Reading Changes in a Minibinder Against a YceD Family Protein

The target is a YceD family protein from Sphaerotilaceae, and the sequence shown may be only one domain of it.

Target sequence: MKEHMFLADKLDVVAFARDGGQLSGELPAGSLLRLADAAAPEAPASAWPAVKWSATGERREPRGAQAQTWLHLEASAVAQLTCQRCLRPVQEHIEFTRWFRFVQDEAAAAGLDAECEEDLLVISRSFDVLELIEDELLLTLPLVPRHEQCPEPLKVPVDPSLAAVELEVESPHPFAALAALKKQGPAQ

Starting binder, a minibinder of 65 residues: DDEEYPEFDEEEMEALLEMYRGGKMSYKERKRLKEYAYYYIKQVRRNAEKRKKLFKKLFKKKKKN

A model of the two together, with the target as the first chain:
């Protein structure tokens, strides 16, 4: 008989992990609305290659402890972002592979924060894996996309006022907030 | 998009992402980082659009409409 059919946008994560389930697929990149907002206007996300992804459920039974619900997630995308050097579109390949552990509720997640290095999520009978994929892709985007060698370098006029603006953008490296945190913690 | 978020520069945002990747963030901090990363990306796009507009003005001036 056919096993339980799992849906990526309404995933029963406990059942998925218990069954060692496997899902994979392709998403229209334009359907990931927050990721699509990063697109270079000349190359909208509706025209990007589909986002490829796969998910595997895993139930872990550590000796002397309650069973754990885990999800392994992989995804890759080919984005077209605005190069911060030449302002033309630049292609960026982004991908991630991460494990997530599902816990009973937010109180349990908060209780594990101090010592847990794993990504904690709250158990759901209808978990949206596609939203999680978008979250992780957003955290994987390069912050300052640039060509290694710009095909159409920006021709900067020799106007001194414009040169001064570019110098201000390259301003000194003041991370005083970090130094303050080291001394006494935040808000000092 | 109407909300005010702290403005972190590239180095600050990179440090936050390193903490995320290294497992050094609490559950609540990870939720906030996801929201903030989206806001940061919108800020980068907005700045790029401003630079494009400035660049187009310079091209227009040189071409002598």

Every structure and every effect on binding described here comes from computation, not from an experiment, and any of it could be wrong.

The first round makes two changes to the starting binder, Glu7Asn in the loop near its front end and Phe55Tyr in helix 2. Together they are expected to enhance affinity, so both are carried forward and the result becomes the incumbent. Glu7 has no lasting contact with the target, while Asn7 lightly touches the target's His173 and Pro174. Phe55 packs against the target's Leu154; Tyr55 keeps that contact and adds Leu87. A tyrosine ring is still largely hydrophobic, which probably lets it rest on these leucines, but the round cannot say which change matters more.

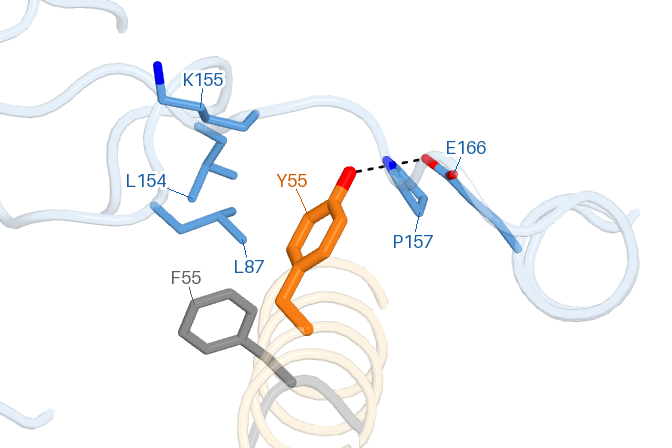
Close-up of Phe55Tyr, with the old side chain in gray, the new one in orange, and the target's Leu87, Leu154, Lys155, Pro157 and Glu166 in blue. Throughout, dashed lines are the polar contacts of just the one model drawn; the text goes by what most predictions agree on, which may be fewer bonds.

The next round tries Pro6Leu, in the loop before helix 1. This change is expected to reduce affinity, and the incumbent stays as it was. Pro6 only grazes the target's Ala176 and Ala180, and Leu6 only grazes Ser171 instead. Elsewhere, the binder's Leu54 picks up packing on the target's Leu162, while Tyr20 no longer packs on Glu136. Leucine is larger and oilier than proline, yet it finds no firm hydrophobic partner here, which may be part of the reason.

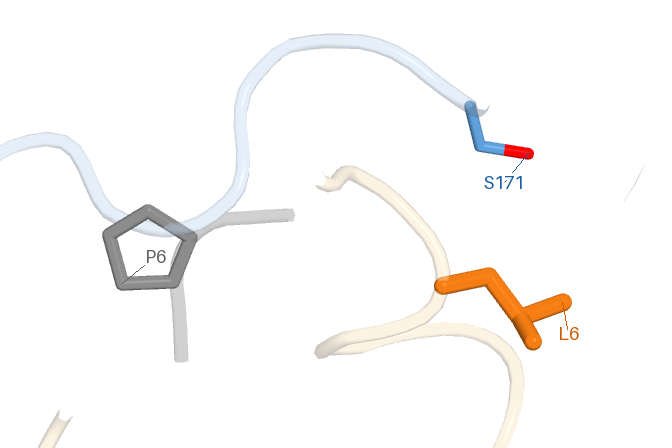
Close-up of Pro6Leu, with the old binder laid onto the new pose and the target's Ser171 drawn.

Pro6Ala and Arg51His are made together in the following round, one in the front loop and the other in helix 2. The pair is expected to reduce affinity by a large margin, and neither change is kept. Ala6 has no lasting contact. Arg51 uses its side chain to hydrogen-bond to the backbone of the target's Gln84 and also packs on Leu87. His51 still packs on Leu87, and on Val158 too, but the hydrogen bond is gone. Histidine is shorter than arginine, so it may not reach as far. Tyr27 gains a hydrogen bond to Glu106, and Tyr20 loses its packing on Glu136. Because two positions change at once, the blame cannot be assigned to either.

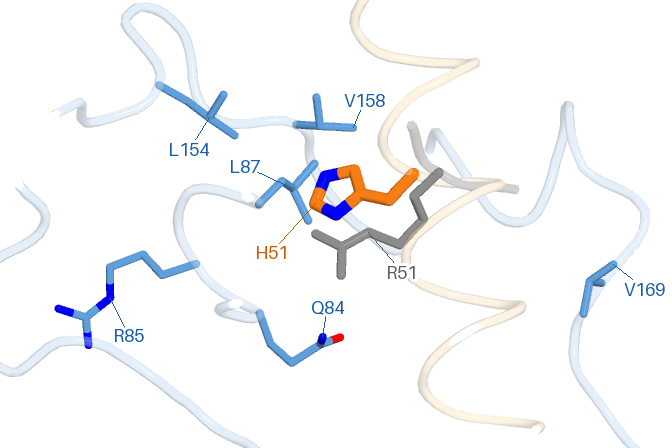
Close-up of Arg51His, with the target's Gln84, Arg85, Leu87, Leu154, Val158 and Val169 drawn.

Phe8Gln, in the front loop, and Leu54Tyr, in helix 2, come next. Affinity is expected to fall with this pair, so the incumbent is unchanged. Phe8 packs on the target's Ala177, whereas Gln8 holds on to nothing; a polar side chain is probably a poor substitute beside alanine. Position 54 trades packing on Glu166 for packing on Leu162. The whole pose also shifts: Lys34 forms a salt bridge with Glu136 and Tyr55 reaches Val156, but Ser26 leaves Asp113 and Leu58 leaves Leu162. The separate effects of the two changes remain unknown.

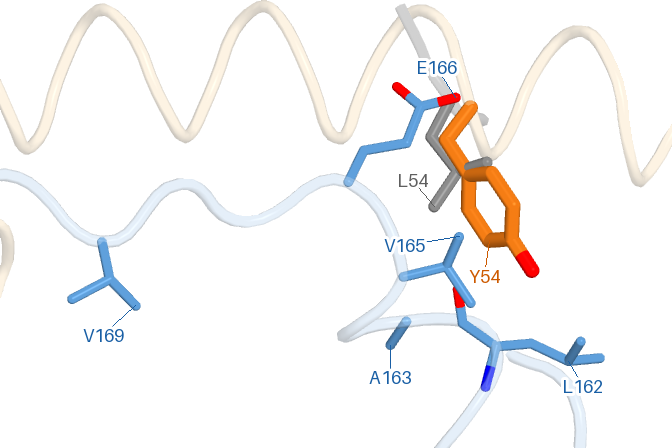
Close-up of Leu54Tyr, with the target's Leu162, Ala163, Val165, Glu166 and Val169 drawn.

Position 8 is tested alone with Phe8Tyr. Although the new side chain differs only by a hydroxyl group, the change is expected to reduce affinity greatly, and the incumbent keeps Phe8. The phenylalanine's packing on the target's Ala177 gives way to a faint touch on Phe175. The pose moves, and two contacts in helix 2 disappear: Glu29 with Leu181, and Ile41 with Leu138. One plausible reading is that the added polarity suits this small, greasy contact poorly.

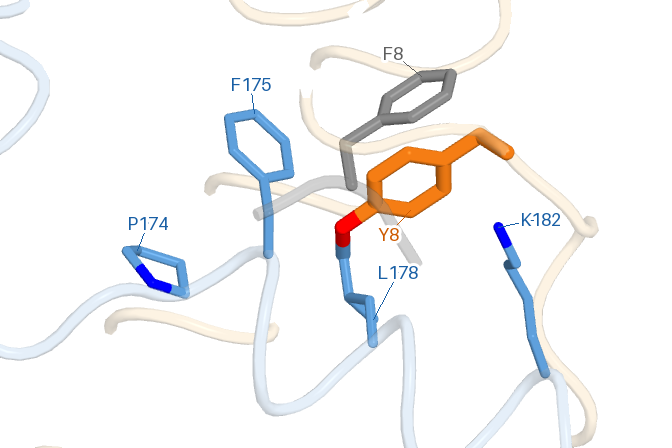
Close-up of Phe8Tyr, with the old binder laid onto the new pose and the target's Pro174, Phe175, Leu178 and Lys182 drawn.

Another round combines Tyr36Met and Leu58Thr, both in helix 2. Affinity is expected to stay about the same, and the incumbent is retained. Met36 packs on the target's Leu181 just as Tyr36 does, which is reasonable for two large side chains with hydrophobic character. Leu58 packs on Pro157 and Leu162; Thr58 gives this up for a hydrogen bond to Asp159. Meanwhile Leu54 moves onto Leu162, perhaps making up for some of the lost packing.

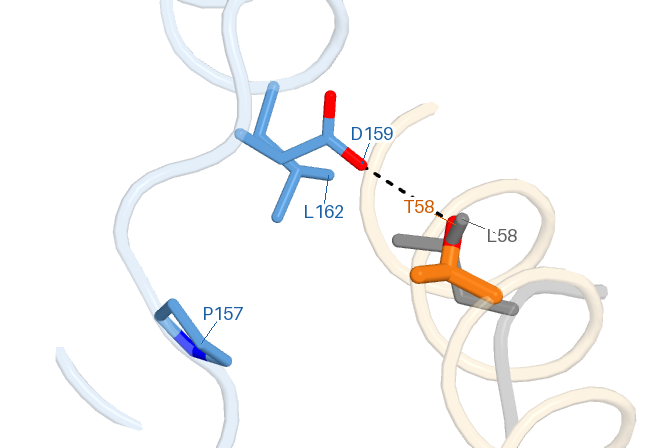
Close-up of Leu58Thr, with the target's Pro157, Asp159 and Leu162 drawn.

Tyr20Leu then alters helix 1. It is expected to reduce affinity by a wide margin, so Tyr20 remains in the incumbent. Tyr20 packs on four target residues, Arg98, Asp119, Glu136 and Leu139, and hydrogen-bonds to Glu136. Leu20 keeps only Leu139. Leucine can fill a greasy spot but cannot hydrogen-bond through its side chain, a likely handicap among charged neighbors. Arg30 and Lys34 now form salt bridges with Glu136, but Arg30 also sits near the like-charged Arg98, and both Leu17 and Leu33 lose Leu139.

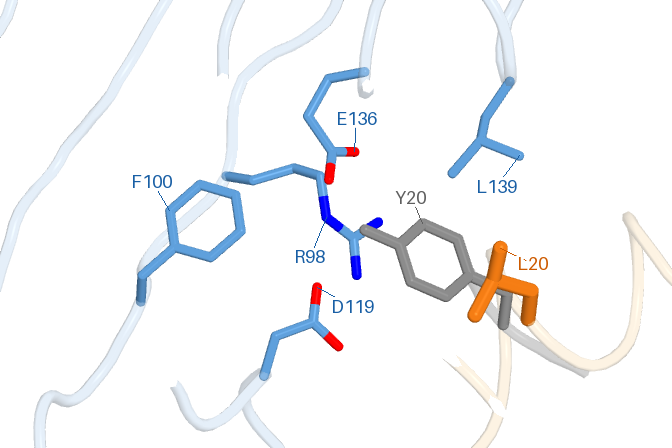
Close-up of Tyr20Leu, with the target's Arg98, Phe100, Asp119, Glu136 and Leu139 drawn.

Met25Ile, in the loop between the helices, is paired with Lys28Arg, early in helix 2. The two changes are expected to reduce affinity, and the incumbent stands. Position 25 swaps a light touch on the target's Leu181 for one on Glu118 and Asp119, an unpromising place for an oily isoleucine. Lys28 merely brushes Gln184, while residue 28 as arginine makes a hydrogen bond from its backbone to Asp113. As the pose shifts, Glu10 and Glu14 leave Val144 and Leu143 for Phe175, with Glu14 also meeting His173, and Leu16 loses Leu181. Which change drives the result is unclear.

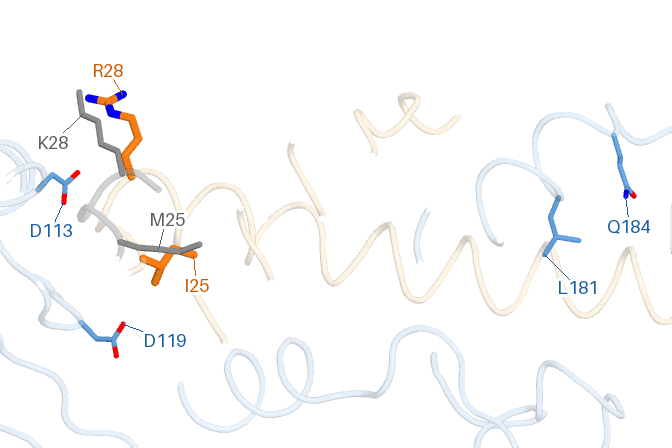
Close-up of Lys28Arg and Met25Ile, with the target's Asp113, Asp119, Leu181 and Gln184 drawn.

Phe8Trp returns to the front loop, this time alongside Arg21Gln in helix 1. A large loss of affinity is expected, and the incumbent is untouched. Trp8 has no lasting contact where Phe8 packs on the target's Ala177; its greater bulk may be hard to place there. Arg21 lightly touches Arg98 and Leu139, and Gln21 touches only Leu139. In the shifted pose Glu10 loses Val144, Leu16 loses Leu181 and Leu17 loses Leu139, while Arg30 bridges to Glu136 but comes close to Arg98. Again, the two changes cannot be separated.

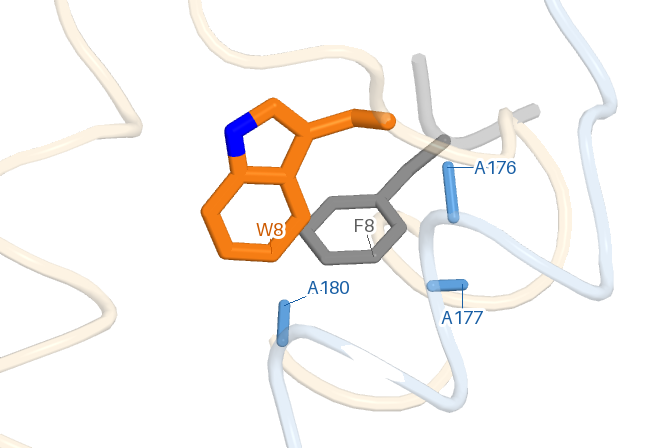
Close-up of Phe8Trp, with the target's Ala176, Ala177 and Ala180 drawn.

Leu33Tyr sits in helix 2, facing the target's Leu139. The prediction is a strong reduction in affinity, so the incumbent keeps its leucine. Both side chains pack on Leu139, so the direct contact does not explain the result. The surroundings do change: Leu17 leaves Leu139, Tyr20 stops packing on Glu136, and Glu29 leaves Leu181. New contacts appear as well, from Tyr27 to Glu106, Lys34 to Glu136 and Glu49 to Pro41. The larger tyrosine may be displacing its neighbors.

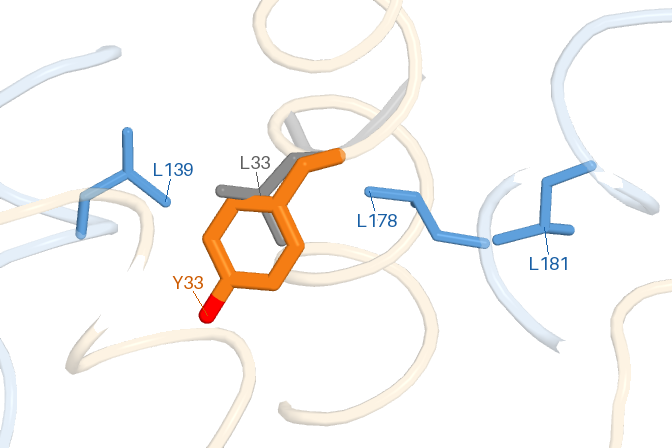
Close-up of Leu33Tyr, with the target's Leu139, Leu178 and Leu181 drawn.

Arg32Leu, also in helix 2, removes a positive charge. Affinity is expected to drop, and the change is not adopted. Arg32 only brushes the target's Leu181, and Leu32 has no lasting contact at all. Glu12 gains packing on Lys182, while Tyr20 gives up its packing on Glu136. These modest differences do not fully account for the outcome, though the loss of a long, charged side chain may contribute.

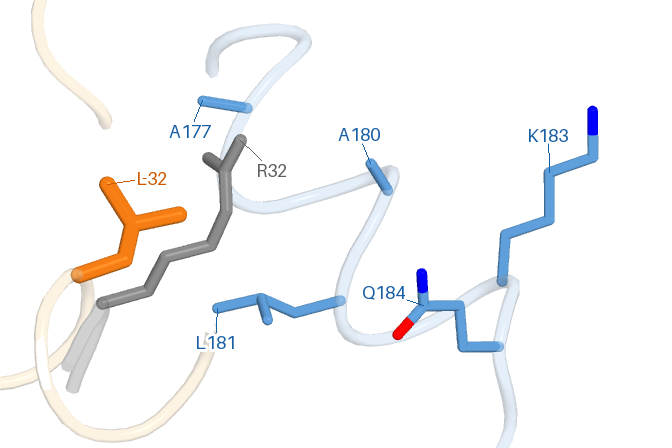
Close-up of Arg32Leu, with the target's Ala177, Ala180, Leu181, Lys183 and Gln184 drawn.

Ile41His falls near the middle of helix 2. This change is expected to enhance affinity, so it joins Asn7 and Tyr55 in a new incumbent. Ile41 packs on the target's Ala38, Leu138 and Leu141. His41 packs on Leu141 and Leu143, and its side chain hydrogen-bonds to the backbone of Leu138. Histidine can offer both a ring for packing and polarity for a hydrogen bond, which isoleucine cannot, and that is a likely advantage. Arg32 now hydrogen-bonds to the backbone of Gln184 and packs on that residue, and Ala37 meets Leu139. In exchange, Lys34 loses its salt bridge with Asp135 and Arg45 its packing on Asp37.

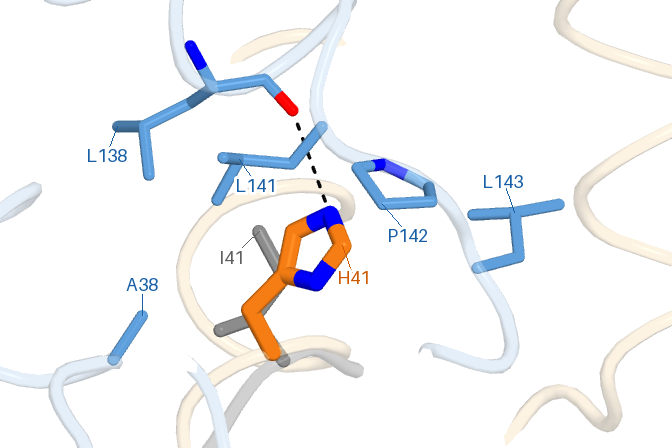
Close-up of Ile41His, with the target's Ala38, Leu138, Leu141, Pro142 and Leu143 drawn.

Lys56Tyr is made on this new incumbent, further along helix 2. Little or no change in affinity is expected, and Lys56 stays. Neither side chain has a lasting contact with the target, which fits a position that matters little to the predicted binding. The one difference noted elsewhere is that Arg32 loses its hydrogen bond to the backbone of Gln184.

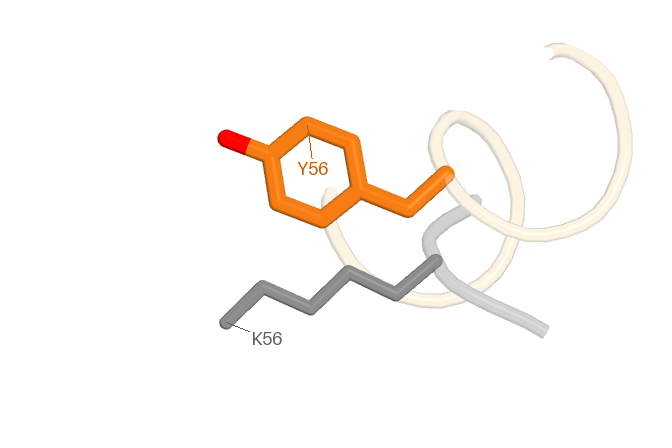
Close-up of Lys56Tyr, where no target residue is close enough to be drawn.

Glu29Leu, near the start of helix 2, replaces a negative charge with an oily side chain. Affinity is expected to hold about level, so the incumbent is kept. Glu29 packs on the target's Leu181 and Lys182 and forms a salt bridge with Lys182; Leu29 has no lasting contact. The pose shifts, and Phe8 leaves Ala177, Met19 leaves Leu178 and Arg32 leaves Leu181. So many losses without a predicted penalty are not explained by the contacts, though the salt bridge may be worth little.

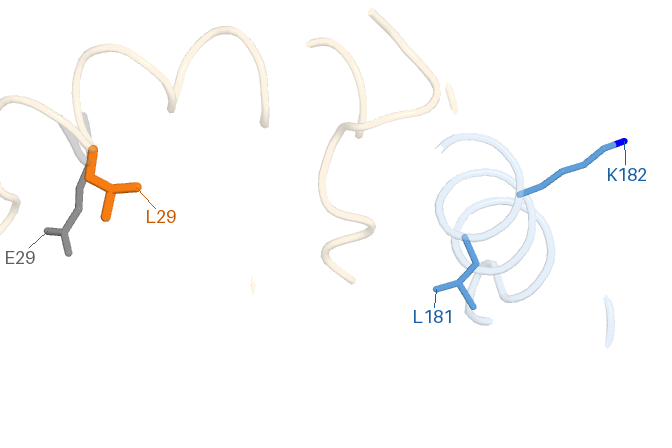
Close-up of Glu29Leu, with the target's Leu181 and Lys182 drawn.

Tyr36Arg revisits a position in helix 2 that methionine has already occupied. Once more, affinity is expected to be roughly unchanged, and Tyr36 remains. Tyr36 packs on the target's Leu181, but Arg36 has no steady partner. The pose shifts as well, with Phe8 leaving Ala177, Glu14 leaving Leu143 and Met19 leaving Leu178. The likely inference is that packing at position 36 adds little.

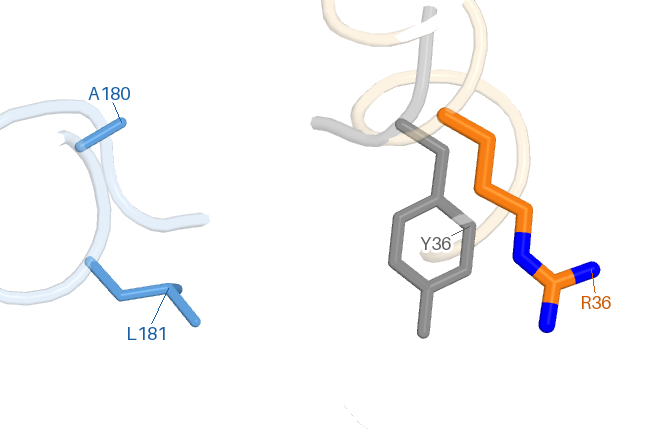
Close-up of Tyr36Arg, with the target's Ala180 and Leu181 drawn.

Tyr27Phe removes a single hydroxyl group at the start of helix 2. The change is expected to reduce affinity, and the incumbent keeps its tyrosine. Both side chains pack on the target's Glu106, Ala109, Leu120 and Val122, and in both cases the residue's backbone hydrogen-bonds to Asp113. The local contacts therefore do not explain the result. Around them the pose shifts: Phe8 loses Ala177, Glu10 trades Val144 for Phe175, and Glu14 loses Leu143, while Arg30 bridges to Glu136 and Lys34 to Asp135. The hydroxyl's polarity may still matter near Glu106.

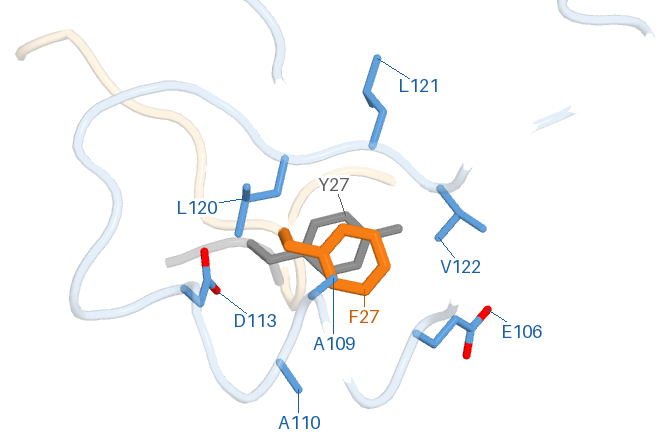
Close-up of Tyr27Phe, with the target's Glu106, Ala109, Ala110, Asp113, Leu120, Leu121 and Val122 drawn.

With all rounds told, the best design is the incumbent that carries Glu7Asn, Ile41His and Phe55Tyr. It is expected to bind far more strongly than the starting binder, and its modelled interface is a confident one.

Final binder: DDEEYPNFDEEEMEALLEMYRGGKMSYKERKRLKEYAYYYHKQVRRNAEKRKKLYKKLFKKKKKN

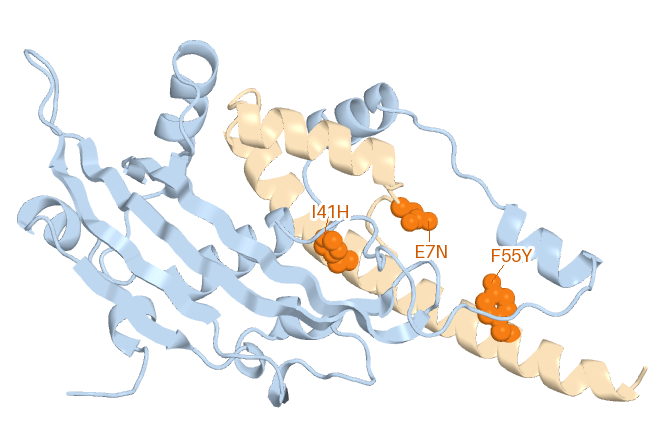
The whole final complex, with the target in pale blue, the binder in pale orange, and the side chains that differ from the start as orange spheres.

Taken together, the predictions favor a binder that matches the target's leucine-rich surface with hydrophobic side chains and places polar groups where they have partners. Leu33 belongs against the target's Leu139, and a tyrosine there is strongly disfavored. Tyr20 should stay an aromatic residue that can hydrogen-bond, since it meets Leu139 alongside Arg98 and Glu136. Tyr27 should keep its hydroxyl, though the reason is unclear. At position 41, histidine is favored over isoleucine, combining packing on Leu141 and Leu143 with a hydrogen bond to the backbone of Leu138. Tyr55 suits Leu87 and Leu154, although its benefit was seen only together with Asn7.

At position 8, phenylalanine is the safest choice: tyrosine alone is strongly disfavored, and glutamine and tryptophan fared poorly in combined changes. Its contact with Ala177 cannot be the whole story, because that contact also vanishes in rounds with no predicted loss. Pro6 is favored over leucine, and Arg32 is favored over leucine. Arg51, with its hydrogen bond to the backbone of Gln84, is worth keeping, but the evidence against histidine is shared with Pro6Ala. Positions 29, 36 and 56 look tolerant, and so may position 58, so they are reasonable places to vary. What to avoid is bulk beside Leu139, the loss of polar groups at positions 20 and 27, and the assumption that more contacts always mean a higher predicted affinity.